The target is the single-stranded DNA-binding protein from Chloroflexota.

Target sequence: MLLAGQQISIGLIKQMSAKRAGGFNTMGTIISINITGFVGSDPQVRTVQTNNGDKQVASFSVAVNRTNGGGQKQTLWVRVNCWGNLAKVAEQYVKRGSLIQATTEWLRPSAWVDQSGSPQASIDIDANRLILLDRTDKDQDNGDSEQTSEEEQIPF

Starting minibinder: MEIYLMHNGKLVYFEQDEDGNFIAYEGTAEDPEDFDLSSAKKKKYTIVEFVLILKKFFDEIKKQ

Predicted complex (target, then binder):
């Protein structure tokens, strides 16, 4: 069912560019960022107190560009921060090993050289949307049940 | 990971190949619909090179 890692193709770029003119299109600047990958650990959830009251944030890391032994020898870790209602979704549905897609309009890249002289890099984002690409356990039931109006929609 | 960036007529699209390398497609276009990825120049980047290019791009947007 799911084509998360390959949903963006050359043909789809044309279609996606035409449809993303909304909040991203400010005077000739377009920023469209989709991050897909496997979650490295359960989300850490915390409450941040602000002058305007408490805000919930859920944070987890997503592995992108995992090492396959032939090309890249290093994983790019992207820290995904989910605020407010999205934090509740992440807390409830995101687990270590989940396959997710997150969208954002901005990223905070970092690069440095570690103690052994090896170059390192990471990316930090605040997610606008979070899509759970491996959620299929809700559409399964035990055999022929009675007729109840349970319209658990696929696909997704 | 897929990233599509356009600023000041310069356009860059990033995707990953099957081995996880970052492939950049670079060009110019007045309209994103006119950007032809099949004819764009392709460049491969390491993870650190890719992240540094992103940092430079976003730093440039901030300077406006």
């Amino acid at each position: 069912m799911l084509l998360a890692g390959q949903q963006i193709s050359i043909g789809l770029i044309k279609q996606m560019s035409a449809k993303r003119a909304g909040g991203f299109n400010t005077m000739g600047t377009i920023i469209s960022i989709n991050i897909t990958g496997f979650v490295g650990s359960d989300p850490q959830v915390r409450t941040v107190q602000t002058n305007n009251g408490d805000k919930q944030v859920a944070s987890f890391s997503v592995a992108v560009n995992r090492t396959n032994g032939g090309g890249q020898k290093q994983t790019l870790w992207v820290r995904v921060n989910c605020w407010g209602n999205l934090a509740k979704v992440a807390e409830q549905y995101v687990k270590r090993g989940s396959l997710i897609q997150a969208t954002t309009e901005w990223l905070r890249p970092s690069a440095w050289v570690d103690q052994s002289g090896s170059p390192q890099a990471s990316i930090d984002i605040d997610a606008n949307r979070l899509i759970l690409l491996d959620r299929t356990d809700k559409d399964q039931d035990n055999g022929d049940s009675e007729q109840t109006s349970e319209e658990e929609q696929i696909p997704f | 990971m897929e990233i599509y960036l356009m600023h000041n007529g310069k356009l860059v699209y990033f995707e990953q190949d099957e081995d996880g390398n970052f492939i950049a497609y670079e060009g110019t276009a007045e309209d994103p619909e006119d950007f032809d990825l099949s004819s764009a120049k392709k460049k491969k980047y390491t993870i650190v090179e890719f992240v540094l290019i992103l940092k430079k791009f976003f730093d440039e947007i901030k300077k406006q």

Every structure here is computed, and every verdict on binding comes from a prediction about the interface, with nothing measured.

Our first trial is p.Met1Asn/p.Tyr13Phe/p.Thr46His, and computed binding goes down. At the binder's N-terminus, Met1 lies against the target's Ile35 and Leu76. Asn gives these up for contact with Val64 and a hydrogen bond to the Thr36 backbone. The binder's Phe13 still meets target Ile8, and position 46 stays peripheral. Lost greasy contact is a plausible cost, though the edits cannot be separated. The starting design remains the incumbent.

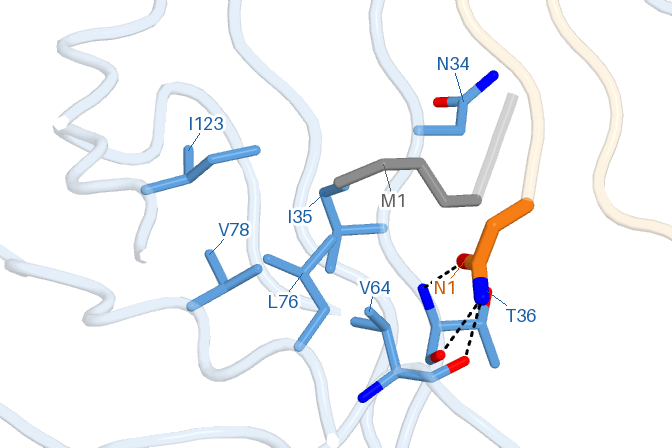
Here is p.Met1Asn near target Ile35, Thr36, Val64 and Leu76, with the old side chain gray, the new one orange and target residues blue. Here and below, any dashes link polar atoms that lie close in one sampled model; only those that persist from model to model count as bonds in the text.

Trial 2, p.Gly20Ile/p.Ile47Thr/p.Val48Ile, leaves computed binding about level. In the binder's helix, Thr47 keeps target Leu76 but trades Gln74 and Thr75 for a hydrogen bond to Asn65. The larger Ile48 adds target Ala121 to Pro119 and Gln120, while Ile20 reaches target Lys73. Gains and losses may cancel, and we keep none of these edits.

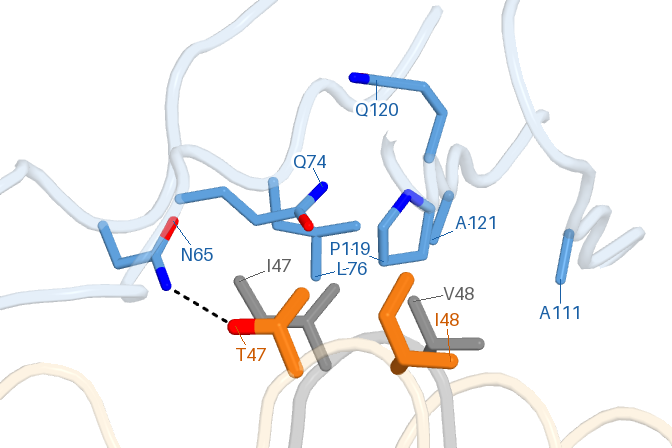
The edits p.Ile47Thr/p.Val48Ile appear with target Asn65, Gln74, Leu76 and Pro119 to Ala121.

With p.Phe58Tyr, trial 3 gives a poorer predicted binder. This helix position touches the target's Ile31, Trp106 and Leu107 with either ring, and tyrosine even adds a hydrogen bond to the Leu107 backbone. Perhaps that bond fails to repay the cost of taking a hydroxyl out of water and into a hydrophobic patch. Phe stays.

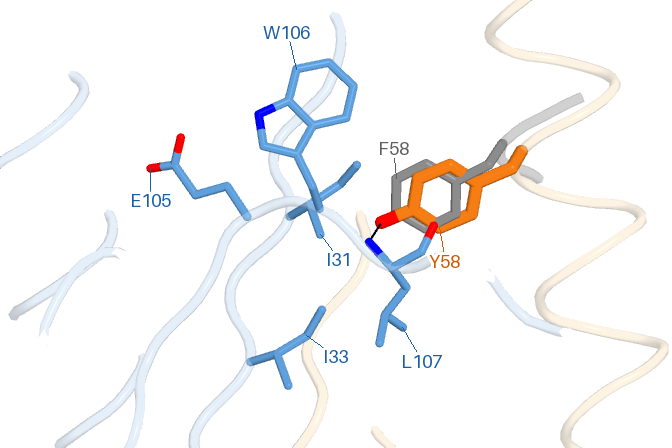
This is p.Phe58Tyr beside target Ile31, Trp106 and Leu107.

Trial 4 makes p.Leu54Ile, one helical turn away, and is predicted to destabilize the complex. Both isomers contact target Leu107 and Pro109, while the binder's Glu2 loses target Ile8. The contacts explain little, although isoleucine's branch near the backbone generally suits a helix less well. We keep Leu.

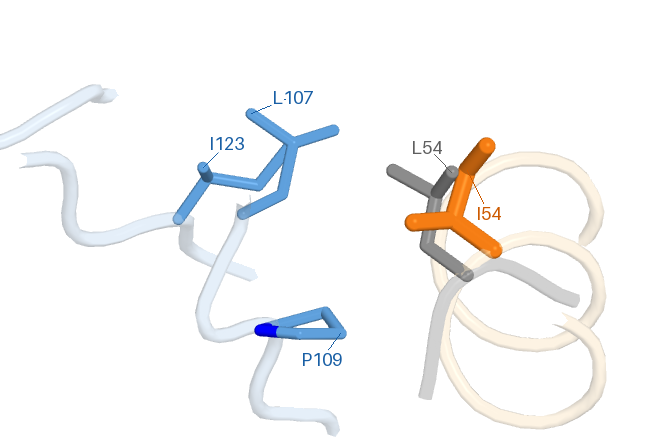
The edit p.Leu54Ile is shown with target Leu107, Pro109 and Ile123.

In trial 5 we have p.Phe22Trp/p.Pro32Ala/p.Glu33Lys, and computed binding falls. On the binder's third strand, Trp22 extends beyond target Leu76 to Val64 and Asn65. In the following loop, however, Ala32 loses the hold that proline has on target Ser17 and Ile30, and Lys33 only grazes the surface. Removing a rigid, contacting proline may outweigh the bigger ring. The incumbent stands.

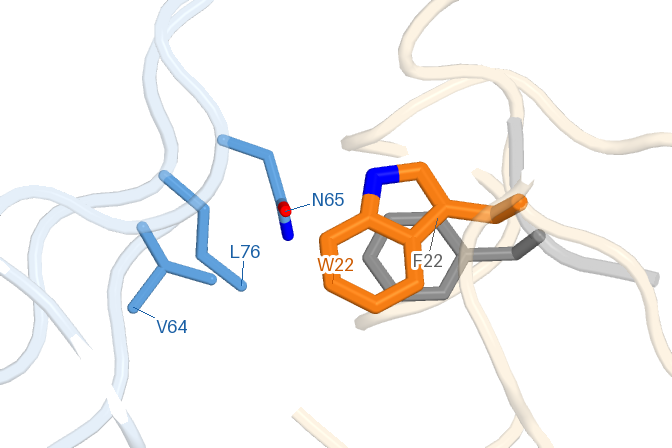
Target Val64, Asn65 and Leu76 are drawn around p.Phe22Trp.

Trial 6 is p.Gln16Ala, and computed binding is essentially unchanged. On the binder's second strand, Gln16 only brushes target Val64 and Asn65, and alanine settles against Asn65. The glutamine side chain seems to contribute little here, but the edit is not adopted.

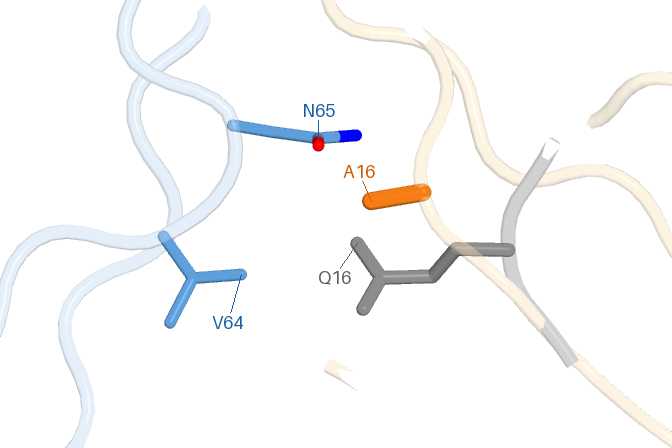
Here p.Gln16Ala faces target Val64 and Asn65.

Trial 7, p.Ile3Val, yields a better predicted binder. Position 3 belongs to the binder's first strand, which pairs with a target strand through backbone hydrogen bonds. Valine keeps the contact with target Ile33 while being one carbon smaller. Elsewhere, the binder's Phe57 gains target Ile31 and its Ile47 loses Thr75. I suspect the smaller side chain lets strand and helix seat more comfortably. This becomes the incumbent.

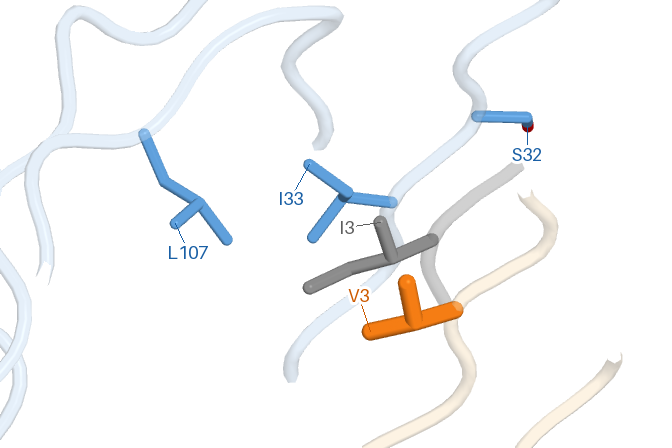
The edit p.Ile3Val sits by target Ser32, Ile33 and Leu107.

For trial 8 the edits are p.Met1Ser/p.Glu2Lys/p.His7Ser, and computed binding drops sharply. Serine cannot match the reach of Met1 to target Ile35, Val64 and Ile123. The backbone at binder position 2 leaves target Asn34 for Ile10, and Ser7 lacks the histidine's hydrogen bond to target Thr29. The binder moves, apparently because its strand has lost anchors at both ends. We discard all three.

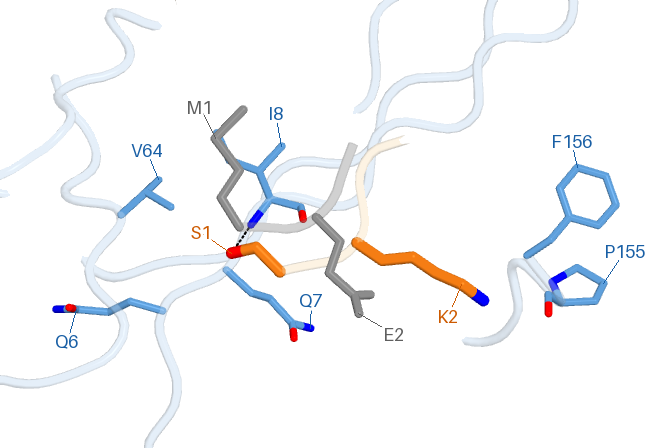
With the old binder laid onto the new pose, p.Met1Ser/p.Glu2Lys appears near target Gln6, Gln7, Ile8 and Val64.

Trial 9 brings p.Val3Ile/p.Tyr4His and is a much poorer predicted binder. The binder's Tyr4 spans target Ile8, Met16 and Ile30. The smaller, more polar histidine touches Leu12 instead, though its backbone still pairs with Ser32. Ile3 keeps target Ile33, but the binder repositions and its Phe57 leaves Ile31. Undoing the valine edit and shrinking the ring could both contribute. Neither edit is kept.

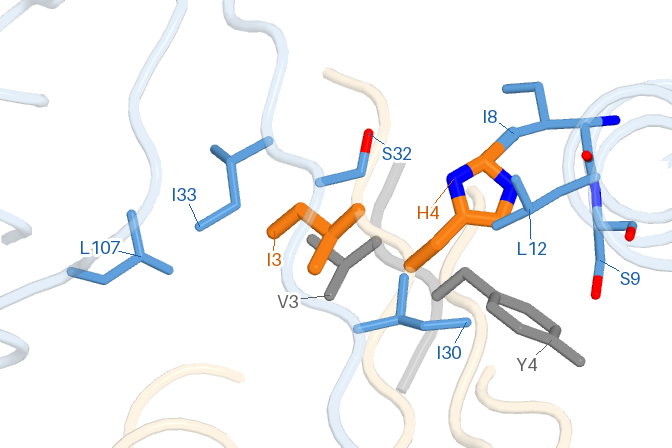
The pair p.Val3Ile/p.Tyr4His is drawn with target Ile8, Leu12, Ile30, Ser32 and Ile33.

Trial 10, p.Met6Lys/p.Glu15Met, is predicted to stabilize the complex. Lys6 preserves both the backbone pairing and the side-chain contact with target Ile30, as lysine's long hydrocarbon stem can stand in for methionine. Met15, on the second strand, just skims target Gly5. The binder's Leu37 gains target Gln6 and Gln7, while its Gln16 and Ile47 stop resting against Asn65. No clear cause emerges, and both edits enter the incumbent.

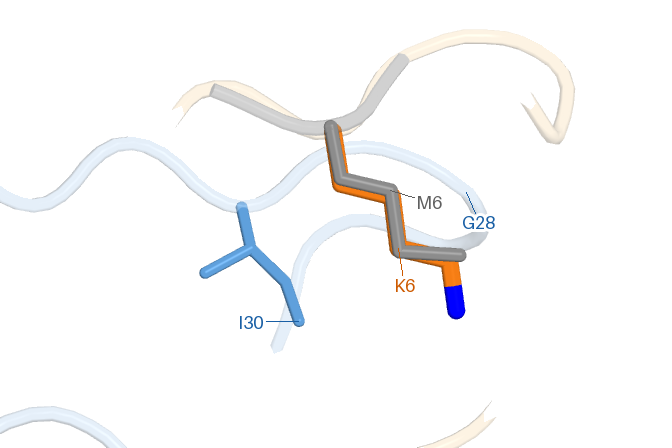
This view shows p.Met6Lys with target Gly28 and Ile30.

Next, trial 11 combines p.Val3Ile/p.Tyr4His/p.Asn8Lys, and computed binding goes far down. Ile3 still meets target Ile33, but His4 again sheds Ile8, Met16 and Ile30. In the turn after the strand, Lys8 loses the backbone bond that Asn8 makes to target Gly28, and the binder is displaced. The echo of trial 9 suggests that the shared pair of edits suffices for the loss. The incumbent holds.

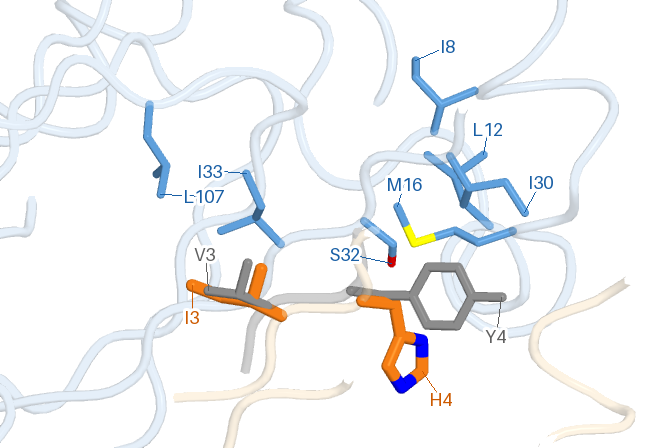
Target Ile8, Met16, Ile30, Ser32 and Ile33 accompany p.Val3Ile/p.Tyr4His.

Trial 12 tests p.Glu30Asn, with no real change in computed binding. This binder loop position has no lasting target contact as glutamate and only fleetingly meets target Arg20 as asparagine. Its charge appears to matter little, and we stay with the incumbent.

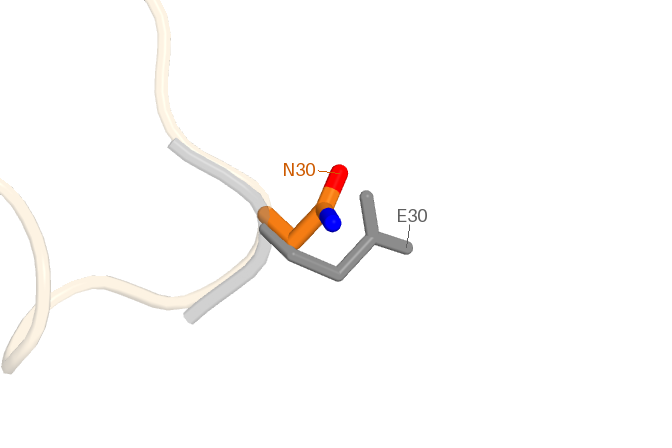
The edit p.Glu30Asn has no target residue close enough to draw.

Trial 13 is p.Asp31Glu/p.Leu54Trp/p.Phe58Tyr, a poorer predicted binder. Lengthening the binder's Asp31 breaks its salt bridge with target Arg20. In the helix, Trp54 adds target Ile31 to Leu107 and Pro109, while Tyr58 exchanges Ile31 for Pro109 and again bonds to the Leu107 backbone. The binder's Phe50 and Phe57 lose target Leu76 and Ile31, respectively, which suggests crowding. Tyr58 is already unfavorable alone, so the other edits' share is uncertain. We keep none.

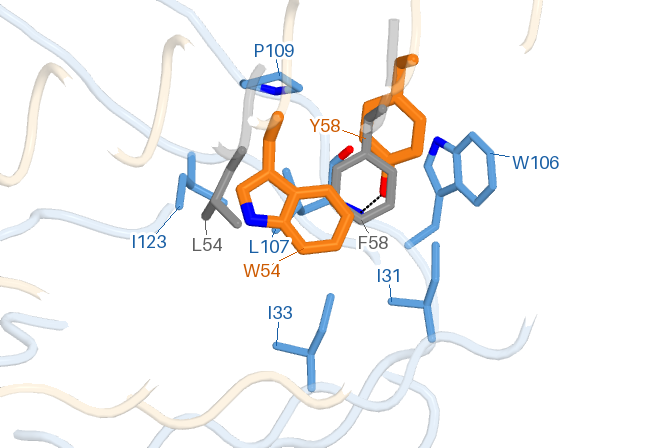
Here p.Leu54Trp/p.Phe58Tyr lies near target Ile31, Trp106, Leu107 and Pro109.

With trial 14, p.Tyr4His/p.Gln16Ile/p.Phe58Met, computed binding goes up. The binder shifts, and His4 leaves the tyrosine's partners to lie against target Ile31, hydrogen-bond to Ser32 and pair with the backbone of both. Further along, the binder's Lys6 now pairs with target Thr29, and its Asn8 with Met27. Ile16 replaces a hydrogen bond to the target's Val64 backbone with packing against Val64 and Asn65. Flexible Met58 keeps target Trp106 and Leu107, swapping Ile31 for Ile30 and Pro109.

Notice that His4 now has Val3 beside it and new companions at 16 and 58. Its value seems to depend on that context, perhaps through the altered strand pairing. No edit can claim the credit alone, and all three join the incumbent.

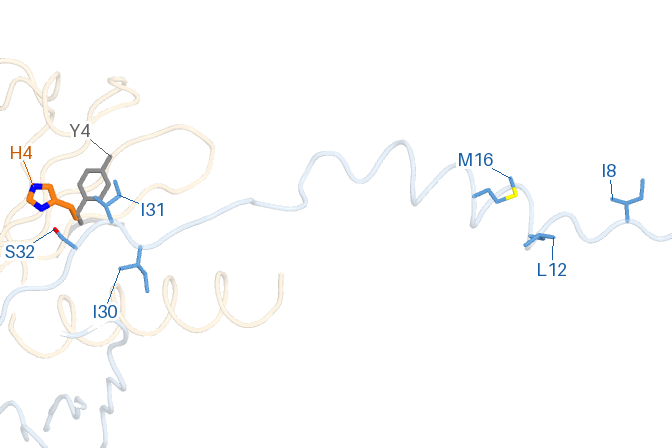
The edit p.Tyr4His is shown with target Ile8, Met16, Ile30, Ile31 and Ser32.

Trial 15, p.Lys6Leu/p.Glu30Asn/p.Ile47Thr, is predicted to destabilize the complex greatly. Leu6 pairs with target Ile30 instead of Thr29, and the binder's His4 loses Ile31, so the strand slips back toward its earlier alignment. Thr47 hydrogen-bonds to target Gln74 and keeps Leu76 but loses Thr75, while Asn30 scarcely reaches target Arg20. Since Thr47 and Asn30 each appear in an earlier neutral trial, Leu6 is a suspect, though that background was different. The incumbent is retained.

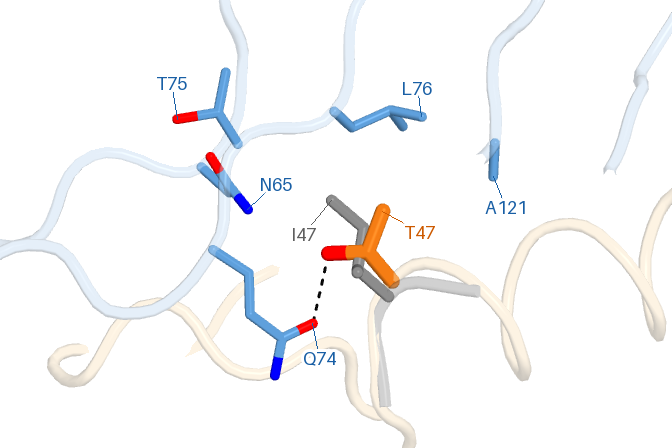
With the old binder laid onto the new pose, p.Ile47Thr appears by target Gln74, Thr75 and Leu76.

In trial 16, p.Glu2Tyr/p.Lys55Tyr gives a far poorer predicted binder. Locally, little looks amiss: Tyr2 keeps its backbone bond to target Asn34 and adds side-chain contact, and Tyr55 in the helix still meets target Pro109. Yet the binder moves, its His4 losing target Ile31 and its Lys6 pairing with Ile30. The added bulk may favor the older alignment. We set both edits aside.

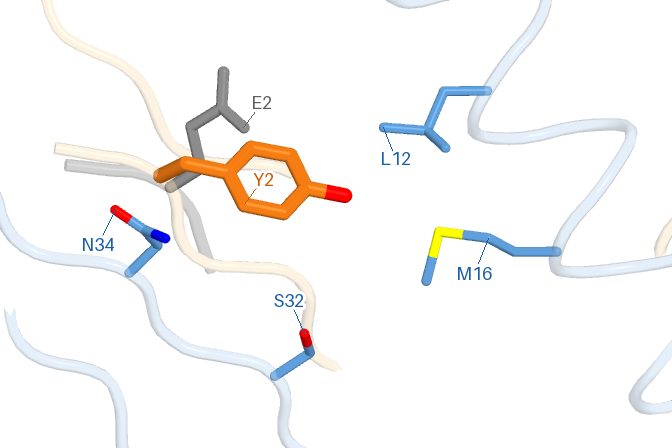
The old binder is laid onto the new pose to show p.Glu2Tyr with target Leu12, Met16, Ser32 and Asn34.

Trial 17 makes p.Asn8Gly/p.Asp34Glu, and computed binding falls steeply. Gly8 loses the turn's backbone bond to target Met27, while binder loop position 34 has no stable contact before or after. Once more the binder slides, with His4 leaving target Ile31 and Lys6 returning to Ile30. That slippage accompanies the loss, but the contacts do not reveal which edit triggers it. The incumbent stays.

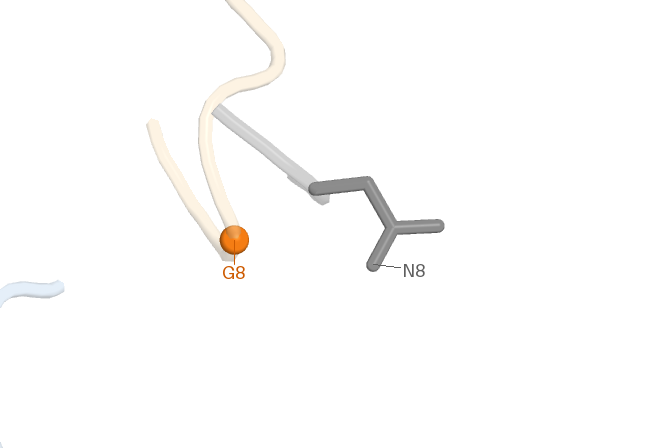
Here is p.Asn8Gly, with the old binder laid onto the new pose and no target residue near enough to draw.

Trial 18, p.Asn8Gly/p.Leu11Tyr/p.Glu30Asn, is a better predicted binder. Gly8 again gives up the bond to target Met27, but now hovers near Asn25 to Met27, and the binder stays put. Tyr11, on the second strand, loses leucine's faint contact with target Ile31, position 30 remains out of contact, and the binder's His4 loses a hydrogen bond to target Ser32. These contacts do not explain the gain. Taken with trial 17, they suggest that the effect of Gly8 depends on its company. All three edits are kept.

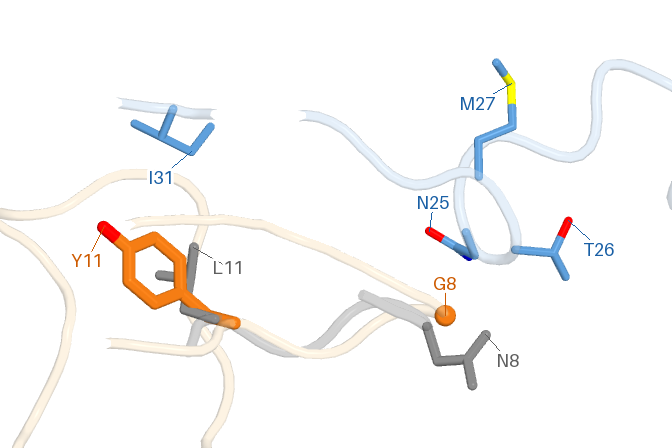
The edits p.Asn8Gly/p.Leu11Tyr are drawn with target Asn25, Thr26, Met27 and Ile31.

That gives us the overall best design, a far better predicted binder than the start, with a confidently modelled interface. It carries p.Ile3Val/p.Tyr4His/p.Met6Lys/p.Asn8Gly/p.Leu11Tyr/p.Glu15Met/p.Gln16Ile/p.Glu30Asn/p.Phe58Met.

Final sequence: MEVHLKHGGKYVYFMIDEDGNFIAYEGTANDPEDFDLSSAKKKKYTIVEFVLILKKFMDEIKKQ

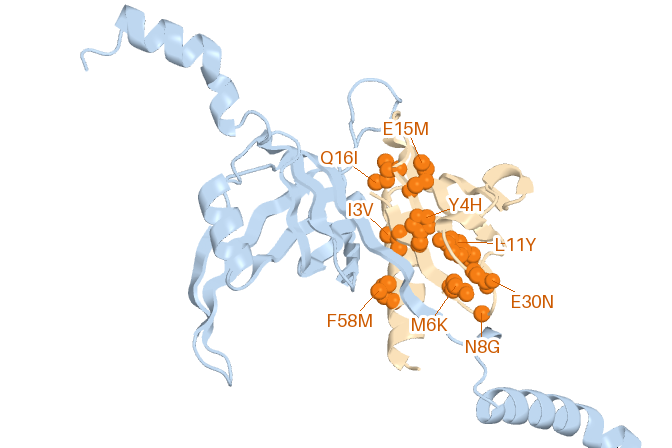
The whole final complex shows the target in pale blue, the binder in pale orange and the side chains that differ from the start as orange spheres.

So what does this target want? The predictions favor, first, a binder strand paired along the target's Thr29 to Asn34, with backbone bonds from Glu2 to Asn34, His4 to Ile31 and Ser32, and Lys6 to Thr29. They favor a long hydrophobic Met1 against target Ile35, Val64 and Ile123, and a compact Val3 against Ile33. His4 is favored only in combination, here with Val3, Ile16 and Met58.

Second, they favor a largely hydrophobic helix face. The binder's Ile47 and Val51 cover target Leu76, Val48 meets Pro119 and Gln120, and Leu54 and Met58 sit against Leu107. Met58, Ile61 and Lys62 gather around target Trp106. Alongside the helix, the binder's Ile16 and Phe22 supply nonpolar cover near target Asn65.

The predictions disfavor Ile at binder positions 3 and 54, and Tyr at 58. Less certainly, because the edits come in groups, they disfavor short polar residues at 1, Leu at 6, and bulky rings at 2, 54 and 55. Above all, they favor preserving the final strand alignment: designs that slip out of it have much poorer computed binding, even when they gain a hydrogen bond or a local contact.